# Designing a minibinder against a CheW-like protein

The target is a CheW-like domain-containing protein from a Gammaproteobacteria bacterium: MSGAETISPFRLLYDIERRIREHMVPLPEPEARVGSWKGVTFRLKEWHLVAKQGVVQEIIASSRTTRVPGTQPWVVGIANIHGDPVPVVDLVDFFWGERSPTDPASRILLVRDGEIVCGILVSEVMGVHYFSEQDLCDEPHPFPVELGDYLAGCYRHGEVLWGEFNMQGLLQSPGIIDLSAN

The starting binder has 68 residues: GYIYTVEFRRNPYGDLTYLMSRDDKGDHLQVYLDEGLKDILEKYDAEILDAEYDEDRDIVNVKILIPN

Predicted structure:
Amino acid sequence: MSGAETISPFRLLYDIERRIREHMVPLPEPEARVGSWKGVTFRLKEWHLVAKQGVVQEIIASSRTTRVPGTQPWVVGIANIHGDPVPVVDLVDFFWGERSPTDPASRILLVRDGEIVCGILVSEVMGVHYFSEQDLCDEPHPFPVELGDYLAGCYRHGEVLWGEFNMQGLLQSPGIIDLSAN
Amino acid sequence: GYIYTVEFRRNPYGDLTYLMSRDDKGDHLQVYLDEGLKDILEKYDAEILDAEYDEDRDIVNVKILIPN
Repeated sequence: MSGAETISPFRLLYDIERRIREHMVPLPEPEARVGSWKGVTFRLKEWHLVAKQGVVQEIIASSRTTRVPGTQPWVVGIANIHGDPVPVVDLVDFFWGERSPTDPASRILLVRDGEIVCGILVSEVMGVHYFSEQDLCDEPHPFPVELGDYLAGCYRHGEVLWGEFNMQGLLQSPGIIDLSAN
Repeated sequence: GYIYTVEFRRNPYGDLTYLMSRDDKGDHLQVYLDEGLKDILEKYDAEILDAEYDEDRDIVNVKILIPN
């Protein structure tokens, strides 16, 4: 095999960092951002959802969990996240009673609302996207009834329909607050 | 030092979104959602050892060294 032309890590990272600097504006731009907001995009089964950035603190690839006897099936267990015990919930199981399959795309969203801290296992995370009122969907959305109490709105980006997911509402729900199974 | 592999995915705007980090023991870094590669390097006083682009997954893998 002839010598392969390799892309230097510095060239690849320089190009990536240059594009980041060109798109990361350090200036405050409140007027340029009126009506837009940042959201963490994620997937539950086939549905694409977005939560407002303020509730989601971190994205975690995986963590060892310790099962807690007596909790509901959708409680994955307790994970040690940066030295703190954090309950982890399988959100697919929470809504549909189906344990999420083992999938390398799965991620845990570390979410916080006041003193409540929880890990939310989701099927995939696509990152931080911007949404504005111009993206609002003015037609009935196809999201399943199980998500209905947690959908605050619907946005269209190209061919993808995004449901705005009320993560704070989830954290305050009786099911999540009461992680002790009856 | 400590060596981590850090994964990013490009969003539609060209920015890199952090997805995960892992060392050889399975530990991960604390990375907040408003932190990018530059912020991680500064936060941990880290240096880049290697970087590669996984075209099939559209993921940028960056290996970093965090000093003792």

The site combines target strands and helices. The binder's first strand makes salt bridges to target R107 and E124 and hydrogen bonds to the target backbone. A binder loop lies along target V56 to I59, while nonpolar side chains meet the target's helical L13 and I16.

All structures and outcomes here come from computation, not experiment. Each mutant is made from, and compared with, the best design so far. Residues belong to the binder unless marked as the target's.

## D15H/L19K

What do histidine and lysine do in the second strand? Predicted affinity is lower. D15 had no steady partner, and L19 grazed target I59, R107 and V125. The mutant cannot be placed reliably. Lysine may be unwelcome beside nonpolar groups and an arginine, but either change could be responsible.

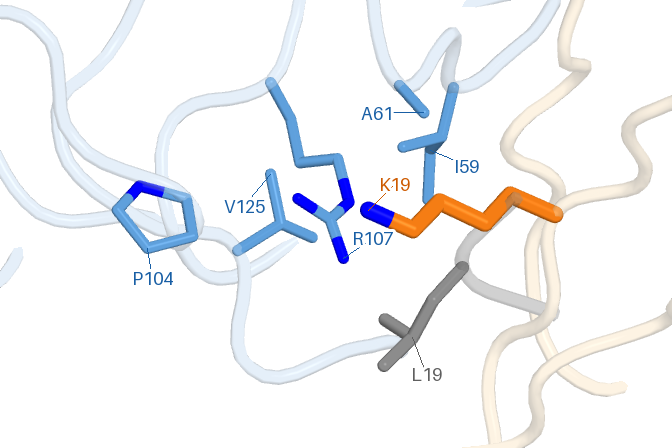
L19K overlaid on the earlier pose near target I59, R107 and V125, with the old side chain gray, the new orange and target residues blue. Here and below, any dashes link polar atoms that lie close in one sampled model; the text follows the consensus of the predictions, so the two can differ.

## G14A

What follows from adding a methyl group early in the second strand? Predicted affinity drops. G14 had no persistent target contact, and the mutant's placement is uncertain. Glycine may allow a backbone shape or close approach that alanine hinders.

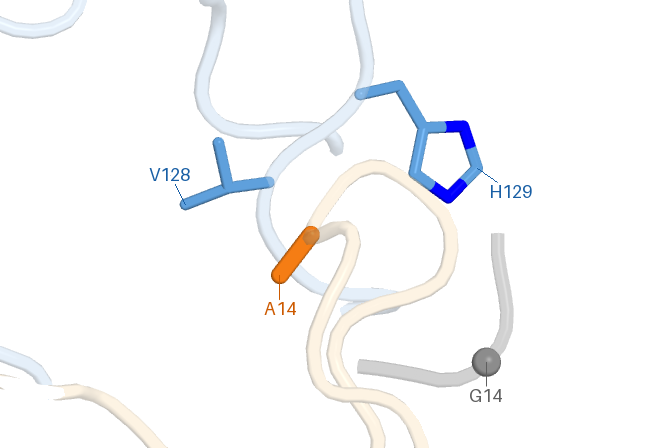
G14A overlaid on the earlier pose, beside target V128 and H129.

## E52Q

Does neutralizing this third-strand acid matter? Predicted affinity is about the same. E52 had no lasting contact, and Q52 only brushes target L12, suggesting a peripheral position. New contacts from Y13 to target L27 and M20 to target R107 bring no clear benefit, and the starting design stays.

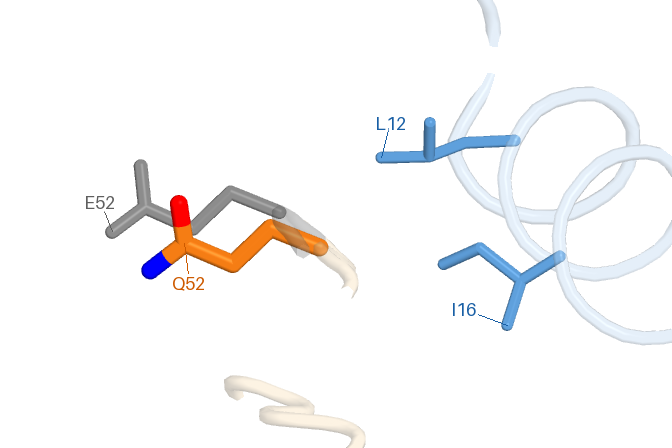
E52Q beside target L12 and I16.

## L33I

What if this loop leucine becomes its isomer? Predicted affinity is much higher. L33 rested against target V56, Q57, E58 and I59. I33 keeps the backbone hydrogen bond to target Q57 and contacts target V40, Q53, Q57, I59 and V128. Branching nearer the backbone seems to fit this largely nonpolar patch better, although H28 loses contact with target I60. L33I is carried forward.

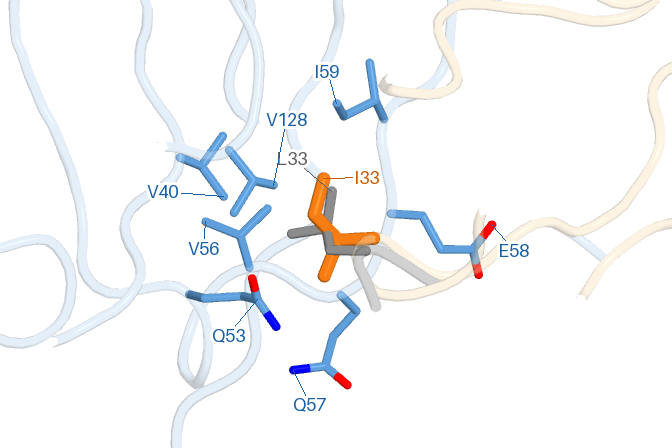
L33I among target V40, Q53, Q57, I59 and V128.

## P12G/A51S

How do a loop glycine and a third-strand serine fare? They give much lower predicted affinity. P12 leaned on target H129, which G12 hardly reaches. S51, like A51, skims target L13, and also brushes target E17. The binder shifts, and N11 loses its hydrogen bond to the target V128 backbone. A looser loop is plausible, but neither change is isolated.

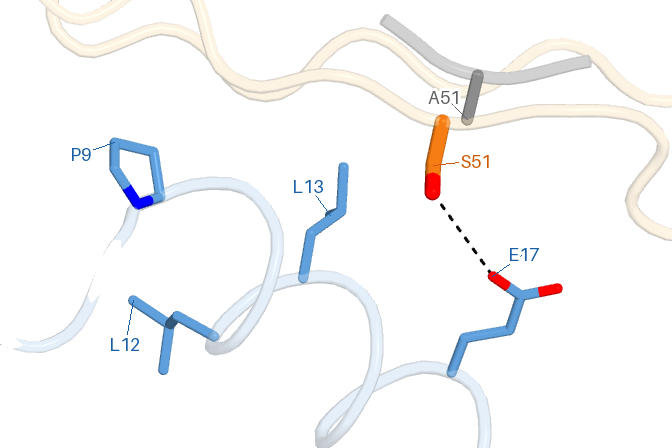
A51S near target L12, L13 and E17.

## I48E

What happens when this third-strand isoleucine becomes an acid? Predicted affinity falls sharply. I48 touched target P9, whereas E48 finds no stable partner. The binder moves, separating Q30 and Y32 from target E58. A charge probably suits this nonpolar helix face poorly.

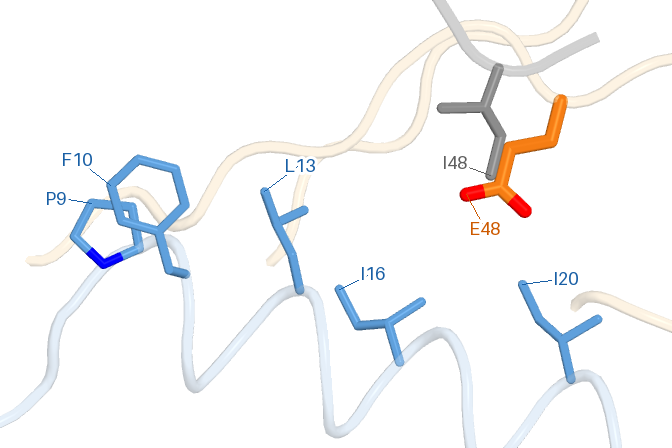
I48E with target P9, F10, L13 and I16.

## Q30N/I33Q

What comes of these two amides in the loop? The mutant is far lower in predicted affinity. Q30 hydrogen-bonded to target E58 and touched target H82, while I33 occupied its nonpolar patch. No dependable arrangement emerges for the mutant. Shorter reach at 30, polarity at 33, or both could be the cause.

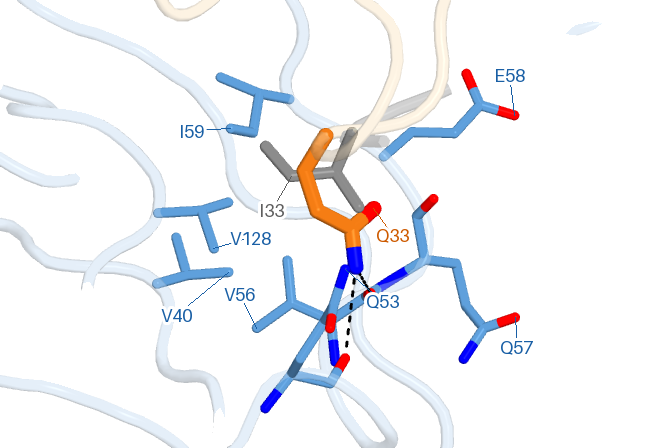
I33Q among target V40, Q57, I59 and V128.

## N11L/L29M

How does a first-strand leucine work with a loop methionine? Predicted affinity is much lower. N11 hydrogen-bonded to the target V128 backbone, while L29 only grazed target H82. Leucine's side chain cannot make that bond, a possible explanation, though the changes come together and the mutant's position is unresolved.

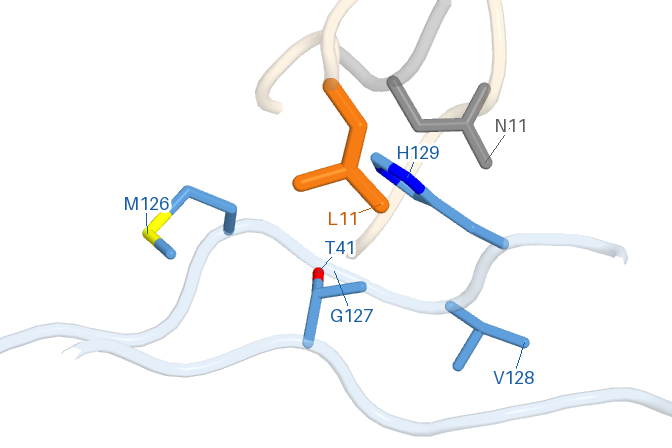
N11L overlaid on the earlier pose, near target G127, V128 and H129.

## P12Q

What does glutamine do in place of this loop proline? It lowers predicted affinity. Q12 retains contact with target H129 and adds packing and a hydrogen bond at target Y130. Y13 and H28 also gain contacts. However, R9 and T17 lose hydrogen bonds to the backbone of target V125 and V128, and T17 leaves target G127. These losses may outweigh the gains.

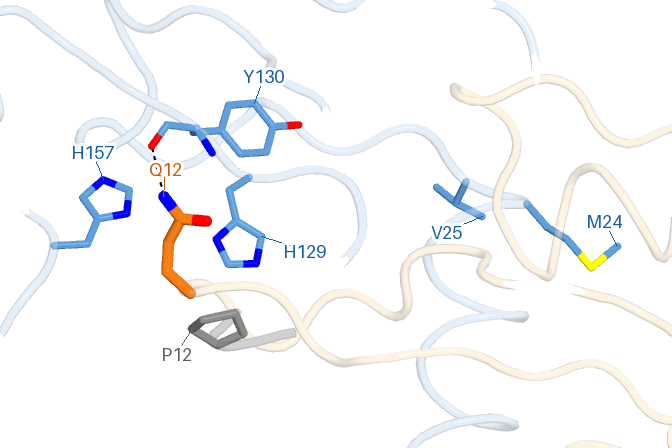
P12Q beside target H129, Y130 and H157.

## D15E

Does lengthening this second-strand acid make a difference? Yes, predicted affinity is lower. Where D15 had no regular partner, E15 hydrogen-bonds to target Y130. R10 gains a salt bridge to target E17 but approaches the like-charged target R21. Meanwhile, T17 and Q30 lose hydrogen bonds to target V128 and E58, so the new bond may come at a cost elsewhere.

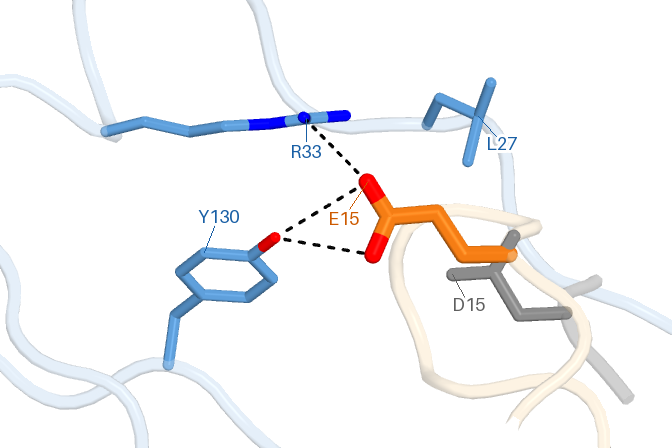
D15E with target L27, R33 and Y130.

## L19F

How does an aromatic ring fare at this second-strand position? Predicted affinity drops steeply. The L19 backbone hydrogen-bonded to target R107, and the mutant has no trustworthy placement. Together with the earlier lysine mutant, this suggests a space that suits leucine's size and shape.

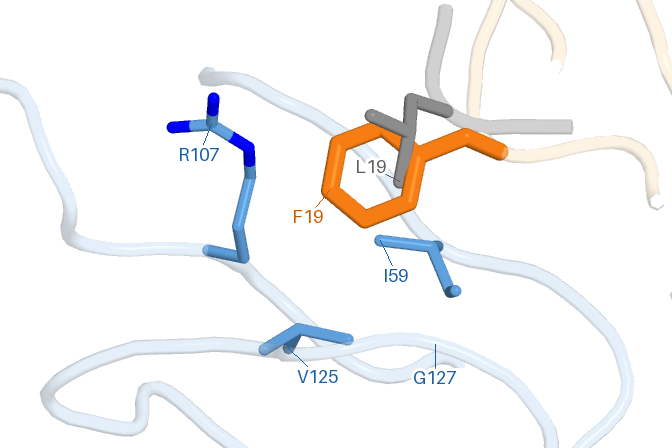
L19F near target I59, R107 and V125.

## T17H/L49V

What about histidine in the second strand and valine in the third? Much lower predicted affinity results. H17 still meets target G127 but lacks threonine's hydrogen bond to the target V128 backbone. V49 brushes target P9, where L49 had no steady contact. R9 also loses target M126, and I33 loses target V128. The ring may crowd this strand, though valine's share is unknown.

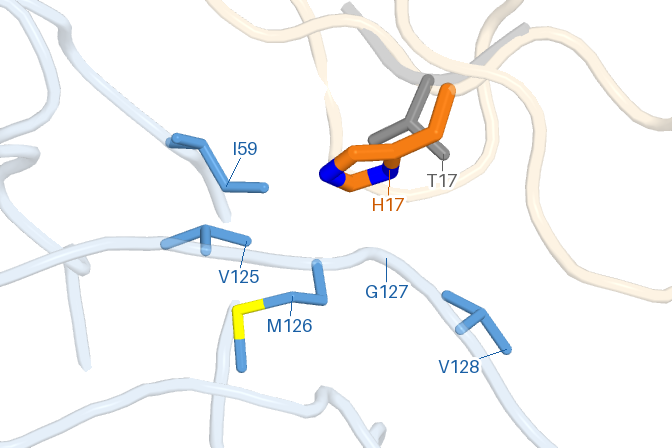
T17H beside target M126, G127 and V128.

## E7Q

What is the effect of removing this first-strand charge? Predicted affinity goes down. The salt bridge from E7 to target R107 becomes a hydrogen bond from Q7. The side chains are similar in size, so the charge attraction probably matters.

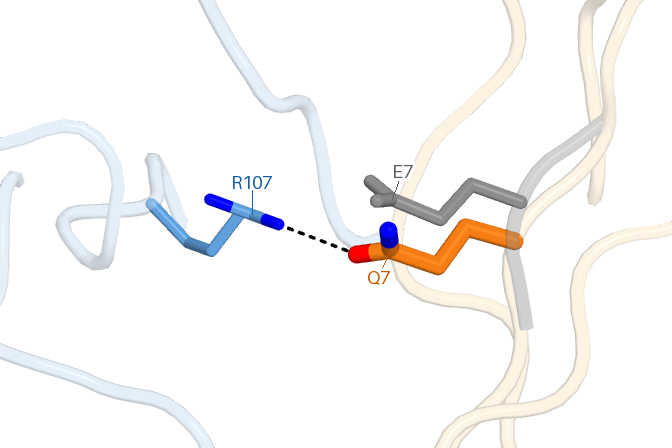
E7Q with target R107.

## H28F

What happens when this loop histidine becomes phenylalanine? Predicted affinity is higher. H28 only skimmed target S62, whereas F28 lies against target I60 and H82, which probably suit a nonpolar ring. I48 and Y53 also gain contacts with target L13 and I20, respectively. H28F joins L33I in the best design so far.

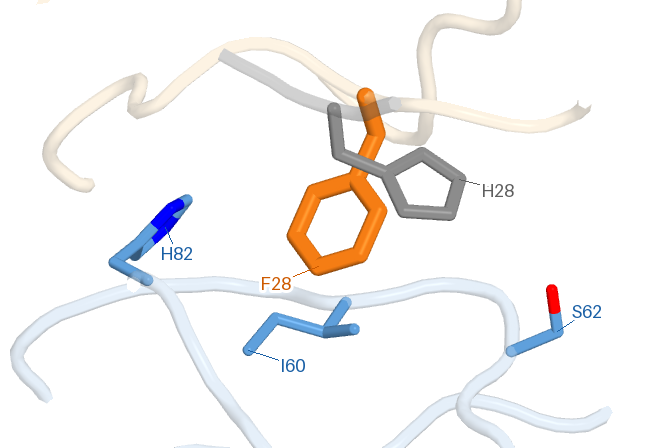
H28F near target I60, S62 and H82.

## Q30E

How does an acid compare with this loop amide? Its predicted affinity is lower. Contact with target H82 survives, but the hydrogen bond to target E58 gives way to neighboring negative charges, which likely repel. I48 also loses contact with target L12.

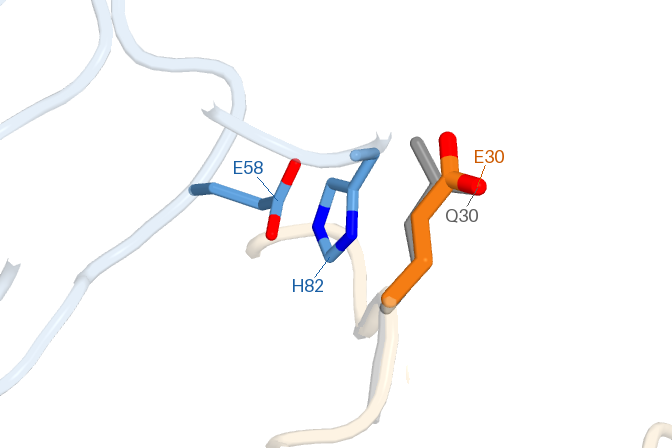
Q30E beside target E58 and H82.

## P12Q/M20G

What if the loop glutamine comes with a second-strand glycine? Predicted affinity rises, and both changes are kept. Q12 trades proline's contact with target H129 for packing against target Y130 and a hydrogen bond to its backbone. M20 rested on target A61, while G20 only grazes target I59 and A61.

The binder shifts: N11 meets target H129, Y13 meets target R33, and D15 forms a salt bridge with that arginine. Y13 leaves target H129, and Y13 and T17 lose their hydrogen bonds to the target backbone. Removing methionine's bulk may permit a position that suits Q12. However, M20G is never tested alone, and F28 was absent from the earlier P12Q mutant, so the credit cannot be assigned.

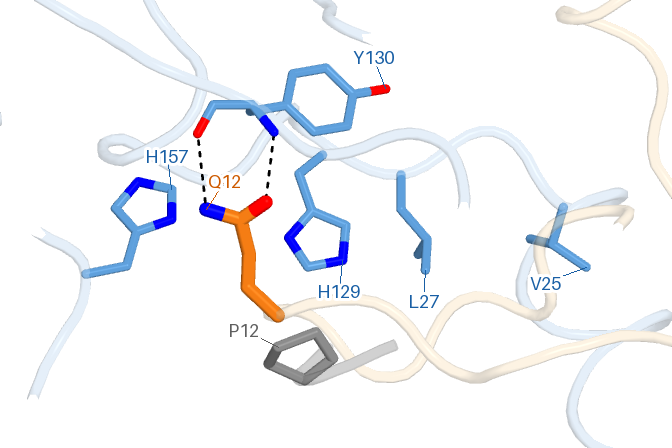
P12Q with target L27, H129, Y130 and H157.

## L33I/H28F/P12Q/M20G

The best design overall has much higher predicted affinity than the start and a confidently modelled interface: GYIYTVEFRRNQYGDLTYLGSRDDKGDFLQVYIDEGLKDILEKYDAEILDAEYDEDRDIVNVKILIPN

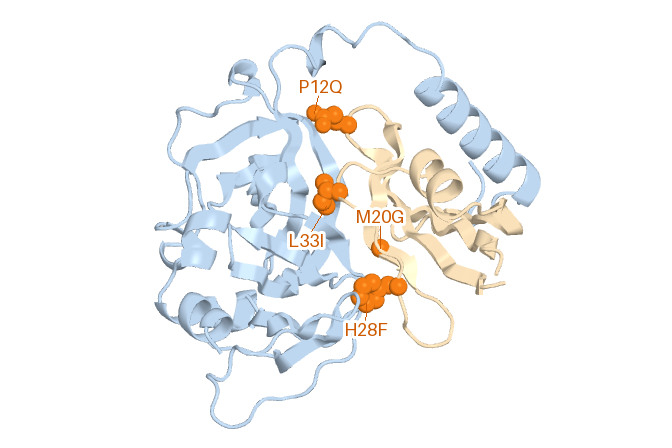
The final complex, with the target pale blue, the binder pale orange and side chains that differ from the start as orange spheres.

## What this target wants

The predictions favor closely fitted nonpolar side chains: isoleucine at 33 against target V40 and I59, phenylalanine at 28 against target I60, I81 and H82, and leucine at 19 beside target V125 and M126. L37, A51, Y53 and V60 cover the target helix, and nearby position 48 favors isoleucine over an acid.

Among polar groups, they favor an acid at 7 for target R107, neutral glutamine at 30 near target E58, and aspartate over glutamate at 15. R9 pairs with target E124, and N11 bonds to the target V128 backbone. Glutamine at 12 is favored only in the design that also has G20 and F28.

They argue against alanine at 14, phenylalanine at 19 and acids at 30 or 48. Paired changes also caution, less certainly, against a polar residue at 33, leucine at 11, glycine at 12 and histidine at 17.